# Changing a nanobody against the toxin HigB

The target is a bacterial HigB family toxin from a type II toxin-antitoxin system.

Target sequence: MRIVARKILVDFSAQHPDAKGQLETWWHLVKRADWGSPQEVKNELPKASIVADNRVVFDICGGSYRLVVKFNYPYRMGYIRFIGTHGDYDKIDVTKV

Starting nanobody, numbered sequentially along the chain: DVQLVESGGGLVQAGGSLRLSCAASGFTFSDYRMYWGRQAPGKGREWVSGISHKHGRPAYASSVKGRFTISRDNAKNTLYLQMNNLKPEDTALYYCARDGDLDDFENDGIYWGQGTQVTVSS

Structure prediction before any mutation:
């Protein structure tokens, strides 16, 4: 998948050094992936949460951080919509970010 | 060095067909998603079609779906665009492009070729 707005992850990694290694690992996995549907995401990453409006929520650092990506599966693209702590995630509407 | 060289452009009448080719070198072609983009006179560059690396899954802009077919030959390091039922609106400089480097987390820049001109006369 081509990940758009990756600068958000770079900036977040600078502010949260403990997340950097897992965000880079996540990015390398997703960059090489060829996901055509939410089910293919779930098959490869069973802990991912499939939500409305083509959004997927990924747990980073054992769930300390949440990463929300909106996918366009036909175009093999993903848009970073949110990255933050578990507490920050509890305050958002995941379908509107 | 990443090199993308497009060919097969030309002048064609409306309703006609052309096949574009893109010769790729300087990277492992089979590892990368590949794209076709185009730029019409006085307009910005637009995405036309893409093809995935692993399963060769095509995608198309709505303006070309059903008329254009993207394909790749990994043995020849070549990307293709079959363009059928061409319209004057398809007149543009067509670019081959490669997705950004697989191991560069901080830079996601697309690599573009020089382009090949397609002109569709009415």
């Amino acid at each position: 998948m081509r990940i758009v707005a990756r600068k958000i992850l770079v900036d977040f990694s600078a502010q949260h050094p403990d997340a950097k290694g897992q965000l880079e690992t996540w990015w390398h996995l997703v960059k090489r992936a060829d996901w055509g549907s939410p089910q293919e995401v779930k098959n490869e990453l069973p802990k991912a949460s499939i939500v409305a409006d083509n959004r997927v929520v990924f747990d980073i650092c054992g769930g300390s951080y949440r990463l929300v990506v909106k996918f366009n599966y036909p175009y093999r693209m993903g848009y970073i919509r949110f990255i933050g702590t578990h507490g920050d995630y509890d305050k958002i509407d995941v379908t509107k970010v | 060095d990443v090199q993308l060289v497009e060919s097969g452009g030309g002048l064609v009448q409306a309703g006609g067909s052309l096949r574009l080719s893109c010769a790729a070198s300087g990277f492992t072609f089979s590892d990368y998603r590949m794209y076709w983009g185009r730029q019409a006179p006085g307009k910005g560059r637009e995405w036309v079609s893409g093809i995935s690396h692993k399963h060769g899954r095509p995608a198309y802009a709505s303006s070309v779906k059903g008329r254009f077919t993207i394909s790749r030959d990994n043995a020849k390091n070549t990307l293709y665009l079959q363009m059928n039922n061409l319209k004057p609106e398809d007149t543009a400089l067509y670019y081959c492009a490669r997705d950004g480097d697989l191991d560069d987390f901080e830079n996601d820049g697309i690599y573009w070729g020089q382009g090949t001109q397609v002109t569709v006369s009415s």

All structures and binding outcomes here come from computation, not measurement.

## 1. Ile110→Pro

The first parent sequence is the starting nanobody, which has no reliable pose on the target, so its CDR3 residue Ile110 has no known partners. In predicted binding, Ile110→Pro is inferior to the parent. The mutant is also unplaced; proline may restrict the loop unfavorably.

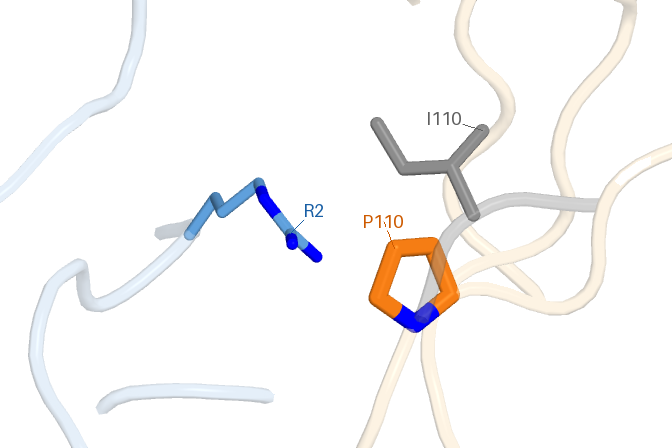
Ile110→Pro with target Arg2; old side chains are gray, new ones orange and target residues blue. Here and below, any dashes link polar atoms that lie close in one sampled model; a bond that most other predictions lack is treated as absent in the text.

## 2. Asp99→Thr

Asp99, also without assigned contacts, lies at the start of CDR3. The expected affinity with threonine is compromised. No dependable pose emerges, so a role for the lost charge is only a guess.

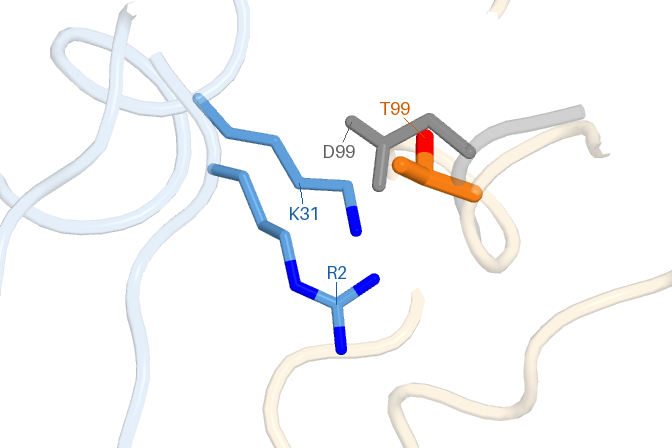
Asp99→Thr with target Arg2 and Lys31.

## 3. Asp104→Ser

Another CDR3 acid with unknown partners becomes small and neutral. The prediction is essentially no change in binding, and the parent stays. The pose remains uncertain, but this carboxylate seems dispensable.

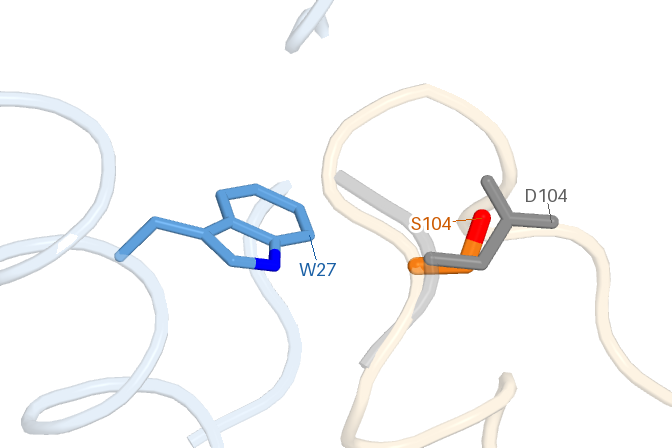
Asp104→Ser with target Trp27.

## 4. Asp101→Val/Phe105→Val/Asn107→Asp

The unplaced CDR3 loses an aromatic ring and trades one acid for another farther along. Calculations indicate that the combination disfavors complex formation. No clear interface appears, and no single change can be blamed.

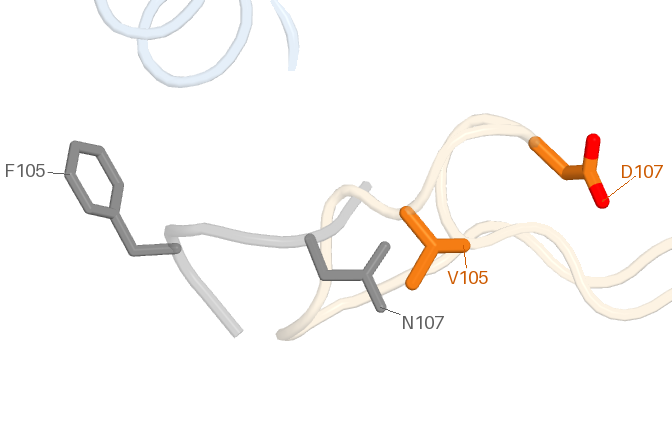
Phe105→Val and Asn107→Asp, with the old binder laid onto the new pose.

## 5. Arg33→Phe/Leu102→Pro/Asn107→Ser

This mutant alters Arg33 in CDR1 and two CDR3 residues, none with established contacts. In the model, the set seems to hurt. The binder still has no settled position, leaving the cause open.

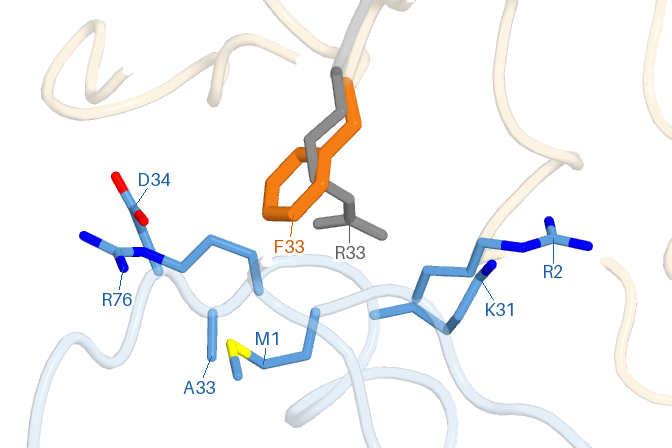
Arg33→Phe with target Met1, Arg2, Lys31, Asp34 and Arg76.

## 6. His55→Arg

His55 sits in CDR2, its partners undetermined. Arginine presumably leaves the binder on par with the parent sequence in computed binding, and is not kept. Added positive charge here is not enough to define a pose.

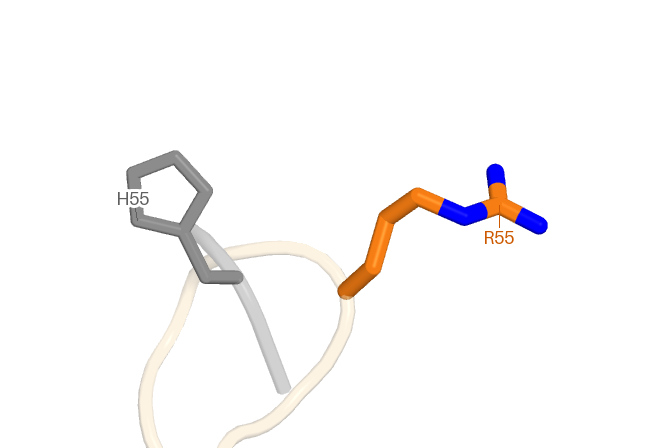
His55→Arg, with the old binder laid onto the new pose.

## 7. Asp108→Glu

Asp108 of CDR3, with no known contacts, grows by one methylene. Predicted affinity is compromised. The mutant cannot be placed reliably, but since charge is preserved, length or flexibility may matter.

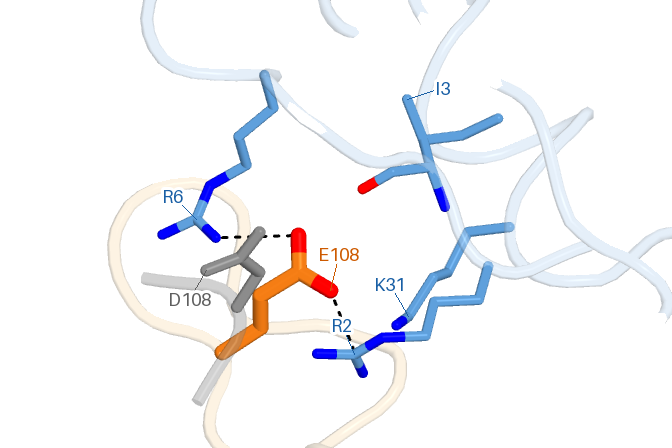
Asp108→Glu with target Arg2, Ile3, Arg6 and Lys31.

## 8. Asp103→Leu

A hydrophobic side chain replaces Asp103 in the unplaced CDR3. The computed result is a worse binder. A polar interaction may be lost, though no trustworthy pose shows one.

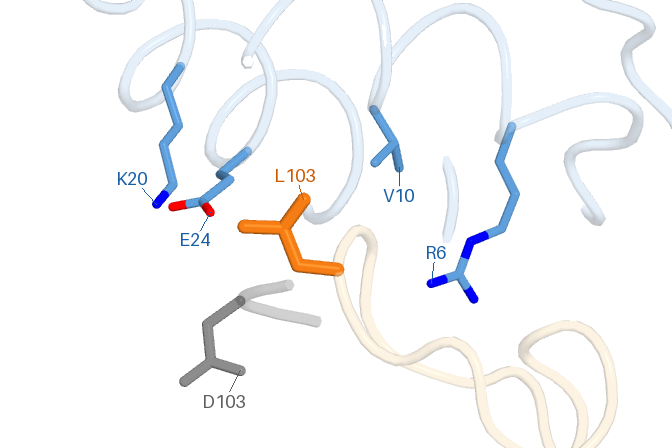
Asp103→Leu with target Arg6, Val10, Lys20 and Glu24, the old binder laid onto the new pose.

## 9. Ile110→Tyr

Ile110, still without defined partners, now becomes aromatic. Calculations indicate that this disfavors the complex, whose geometry stays unresolved. Taken with proline, it suggests that the position prefers a moderate aliphatic side chain.

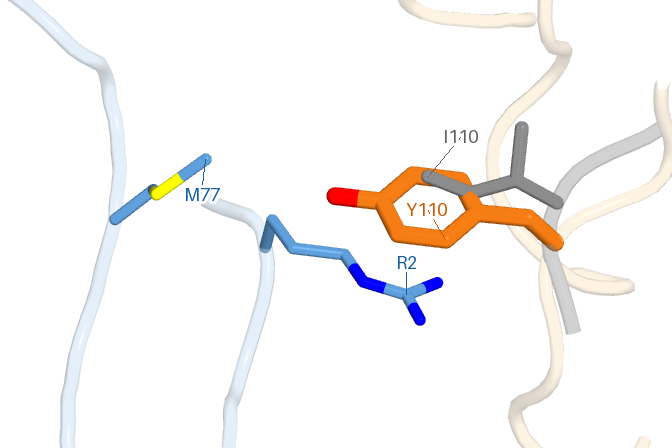
Ile110→Tyr with target Arg2 and Met77.

## 10. Phe105→Gln

Phe105 of CDR3, its contacts unknown, gives way to a polar amide. The change seems to hurt predicted binding. There is no firm pose to explain why, but both mutants lacking this ring fare worse, hinting that it is useful.

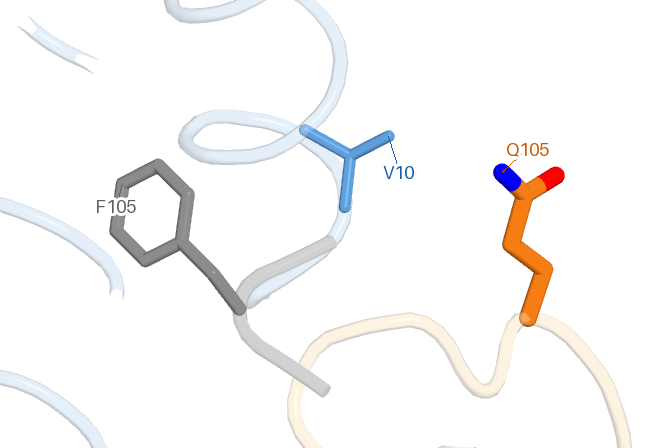
Phe105→Gln with target Val10, the old binder laid onto the new pose.

## 11. Asp104→Glu

Asp104, with no partners yet assigned, is lengthened but keeps its charge. The mutant is expected to be inferior to the parent sequence at binding, and remains unplaced. Since serine is tolerated, extra length may be the difficulty.

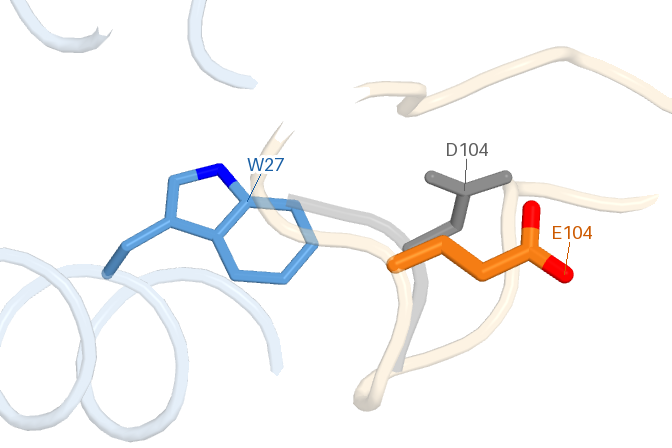
Asp104→Glu with target Trp27.

## 12. Glu106→Tyr

Glu106, another CDR3 acid without known contacts, becomes a neutral aromatic. Predicted affinity is greatly improved, and this mutant becomes the parent sequence.

A credible pose now appears. Tyr106 hydrogen-bonds through its backbone to target Arg6, rests against target Val10 and forms a hydrogen bond with target Glu24. A glutamate here would probably repel Glu24, so the gain may reflect removal of the charge as well as the tyrosine's own contacts.

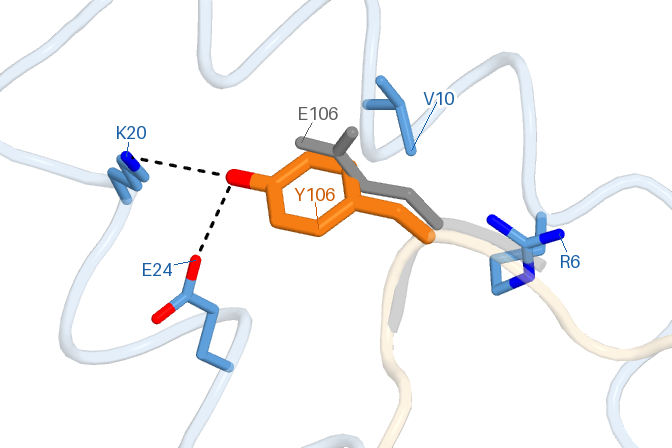
Glu106→Tyr with target Arg6, Val10, Lys20 and Glu24.

## 13. Arg33→Gln

In the new parent, Arg33 of CDR1 hydrogen-bonds to the backbones of target Met1 and Lys31 and lies against Met1, with its charge close to that of Lys31. The prediction for glutamine is a better binder, and the change is carried forward.

Gln33 only grazes target Met1, Arg2, Tyr75 and Arg76. Relief of repulsion in this basic patch apparently outweighs the lost hydrogen bonds. Phenylalanine also removed the charge in mutant 5, but alongside other changes and in a different parent.

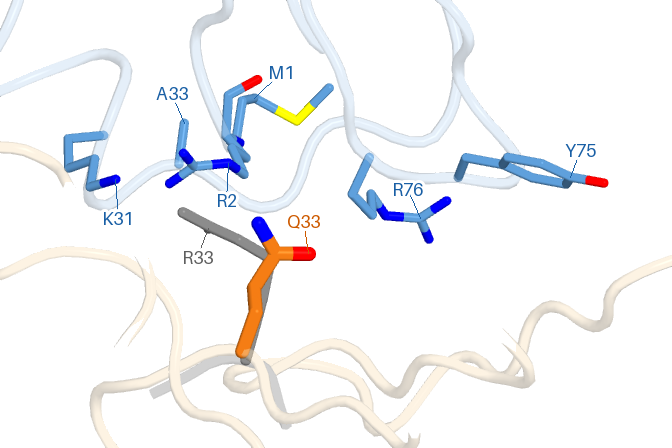
Arg33→Gln with target Met1, Arg2, Lys31, Tyr75 and Arg76.

## 14. Leu102→Ile/Asp104→Tyr/Tyr106→Gln

In CDR3, Leu102 lies against target Lys31 and Arg32, its backbone hydrogen-bonded to His28 and Arg32. Asp104 brushes target Trp27, while Tyr106 contacts target Arg6 and Val10 and hydrogen-bonds to Lys20 and Glu24. Calculations indicate that changing all three strongly disfavors complex formation, so the parent stays.

The defined pose is lost. Branching near the backbone at 102, bulk at 104 or loss of the contacts at 106 could each contribute, and this mutant cannot separate them.

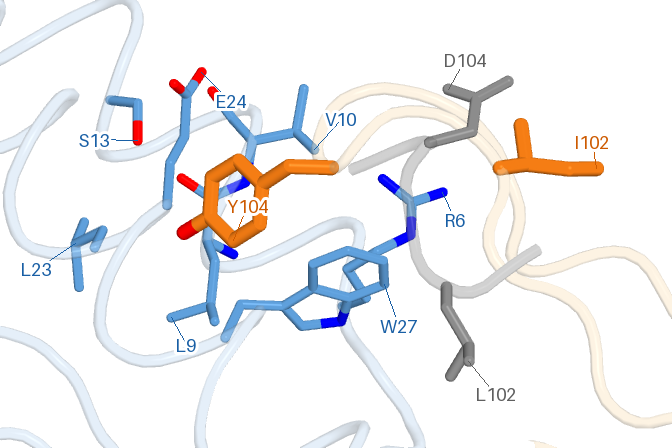
Asp104→Tyr and Leu102→Ile laid onto the earlier pose, with target residues including Arg6, Val10, Glu24 and Trp27.

## 15. His55→Lys/Arg57→Trp/Tyr106→Gly

In CDR2, His55 meets target Asp34 through packing and a backbone hydrogen bond, and Arg57 lies against target Arg76, a like charge. Tyr106 engages target Arg6, Val10, Lys20 and Glu24. Together the changes seem to help predicted binding, and all three enter the parent sequence.

Lys55 keeps the Asp34 contacts, adds a hydrogen bond to that residue's backbone and forms a salt bridge with target Glu40, although it sits near the positive Arg76. Trp57 packs against Arg76 without repulsion, and aromatic rings generally pair well with arginine. Gly106 only skims target Ala5, Val10 and Trp27.

Neighboring contacts shift too. Binder Lys54 gains a hydrogen bond to the backbone of target Arg32, Phe105 reaches target Leu23, and Asp108 meets target Val4. Leu102 loses its backbone bond to Arg32, and Phe105 its backbone bond and packing with Arg6. Better charge matching in CDR2 and a more flexible CDR3 are both plausible reasons, but neither is isolated.

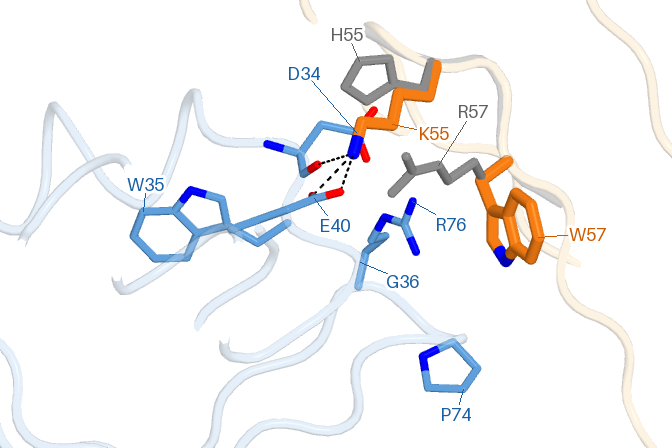
His55→Lys and Arg57→Trp with target residues including Asp34, Glu40 and Arg76.

## 16. His53→Arg

His53 of CDR2 hydrogen-bonds to the backbone of target Arg32 and sits against Asp34. With arginine, expected affinity is severely compromised, and histidine is retained.

The binder can no longer be placed with confidence. A long, positive side chain probably fits poorly where the compact ring sat, and may be repelled by target Lys31 and Arg32.

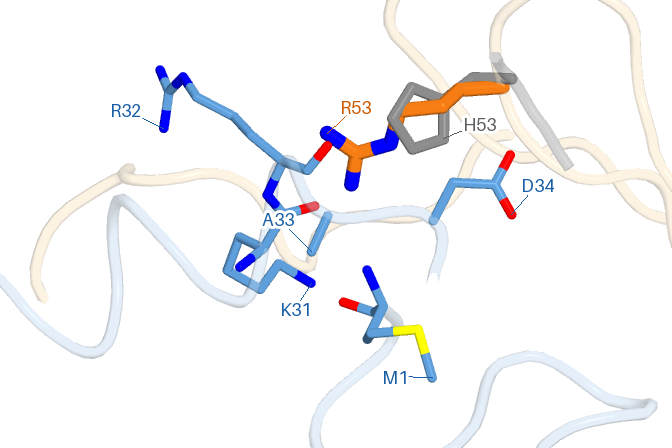
His53→Arg laid onto the earlier pose, with target Met1, Lys31, Arg32, Ala33 and Asp34.

## 17. Gly106→Glu

Gly106, in light contact with target Ala5, Val10 and Trp27, reverts to the starting residue. The prediction is a worse binder, so glycine stays.

Glu106 makes a backbone hydrogen bond to target Arg6 but brings its charge close to target Glu24. Binder Leu102 and Phe105 regain their backbone bonds, and Asp108 gains a salt bridge with target Arg2. However, Phe105 leaves target Leu23, and Asp108 loses its contacts with target Val4 and the Ala5 backbone. Repulsion and poorer packing likely outweigh the new bonds, in agreement with mutant 12.

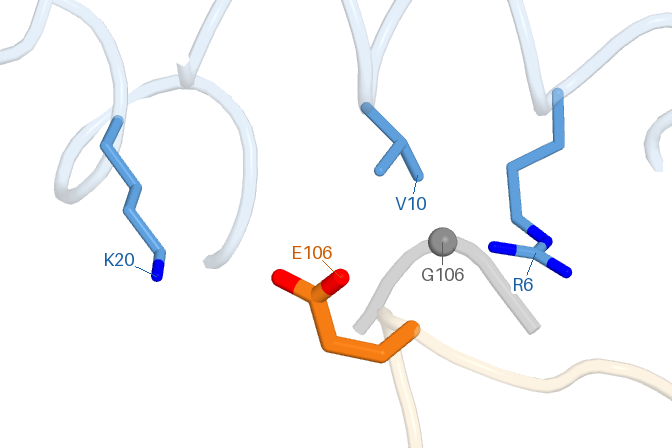
Gly106→Glu with target Arg6, Val10 and Lys20, the old binder laid onto the new pose.

## What the target wants from a binder

The best design is mutant 15, which differs from the start by Arg33→Gln/His55→Lys/Arg57→Trp/Glu106→Gly. It is predicted to bind far better, with a confidently modelled interface.

Final sequence: DVQLVESGGGLVQAGGSLRLSCAASGFTFSDYQMYWGRQAPGKGREWVSGISHKKGWPAYASSVKGRFTISRDNAKNTLYLQMNNLKPEDTALYYCARDGDLDDFGNDGIYWGQGTQVTVSS

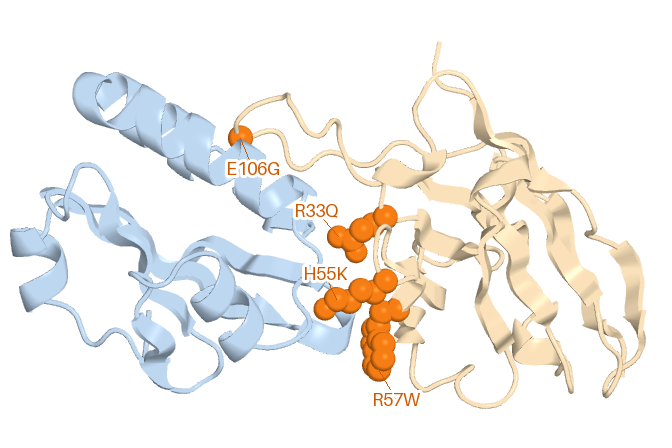
The final complex, with the target pale blue, the binder pale orange and side chains that differ from the start as orange spheres.

In CDR3, the predictions favor a hydrophobic ring at 105, where phenylalanine nestles among the target's helical residues Leu9, Val10, Leu23, Glu24 and Trp27. They also favor short acids: Asp99 pairs with target Arg2 and Lys31, Asp103 with target His28 and Arg32, and Asp108 with the target backbone at Ala5 and Arg6. Aliphatic side chains complete the loop's packing, Leu102 against target Lys31 and Arg32, and Ile110 against target Arg2.

In CDR2, residues 52 to 55 gather around target Asp34. The favored design keeps a compact histidine at 53, with a lysine at 55 reaching target Glu40. Neutral Trp57 and CDR1's Gln33 lie against target Arg76, while binder Trp47, Ala59 and Tyr60 hold target Tyr75.

The predictions disfavor like charges facing each other, particularly an acid at 106 or arginine at 33. They also argue against arginine at 53, longer acids at 104 and 108, and proline or tyrosine at 110. On this surface, they tend to reward compatible charge and close fit over additional hydrogen bonds.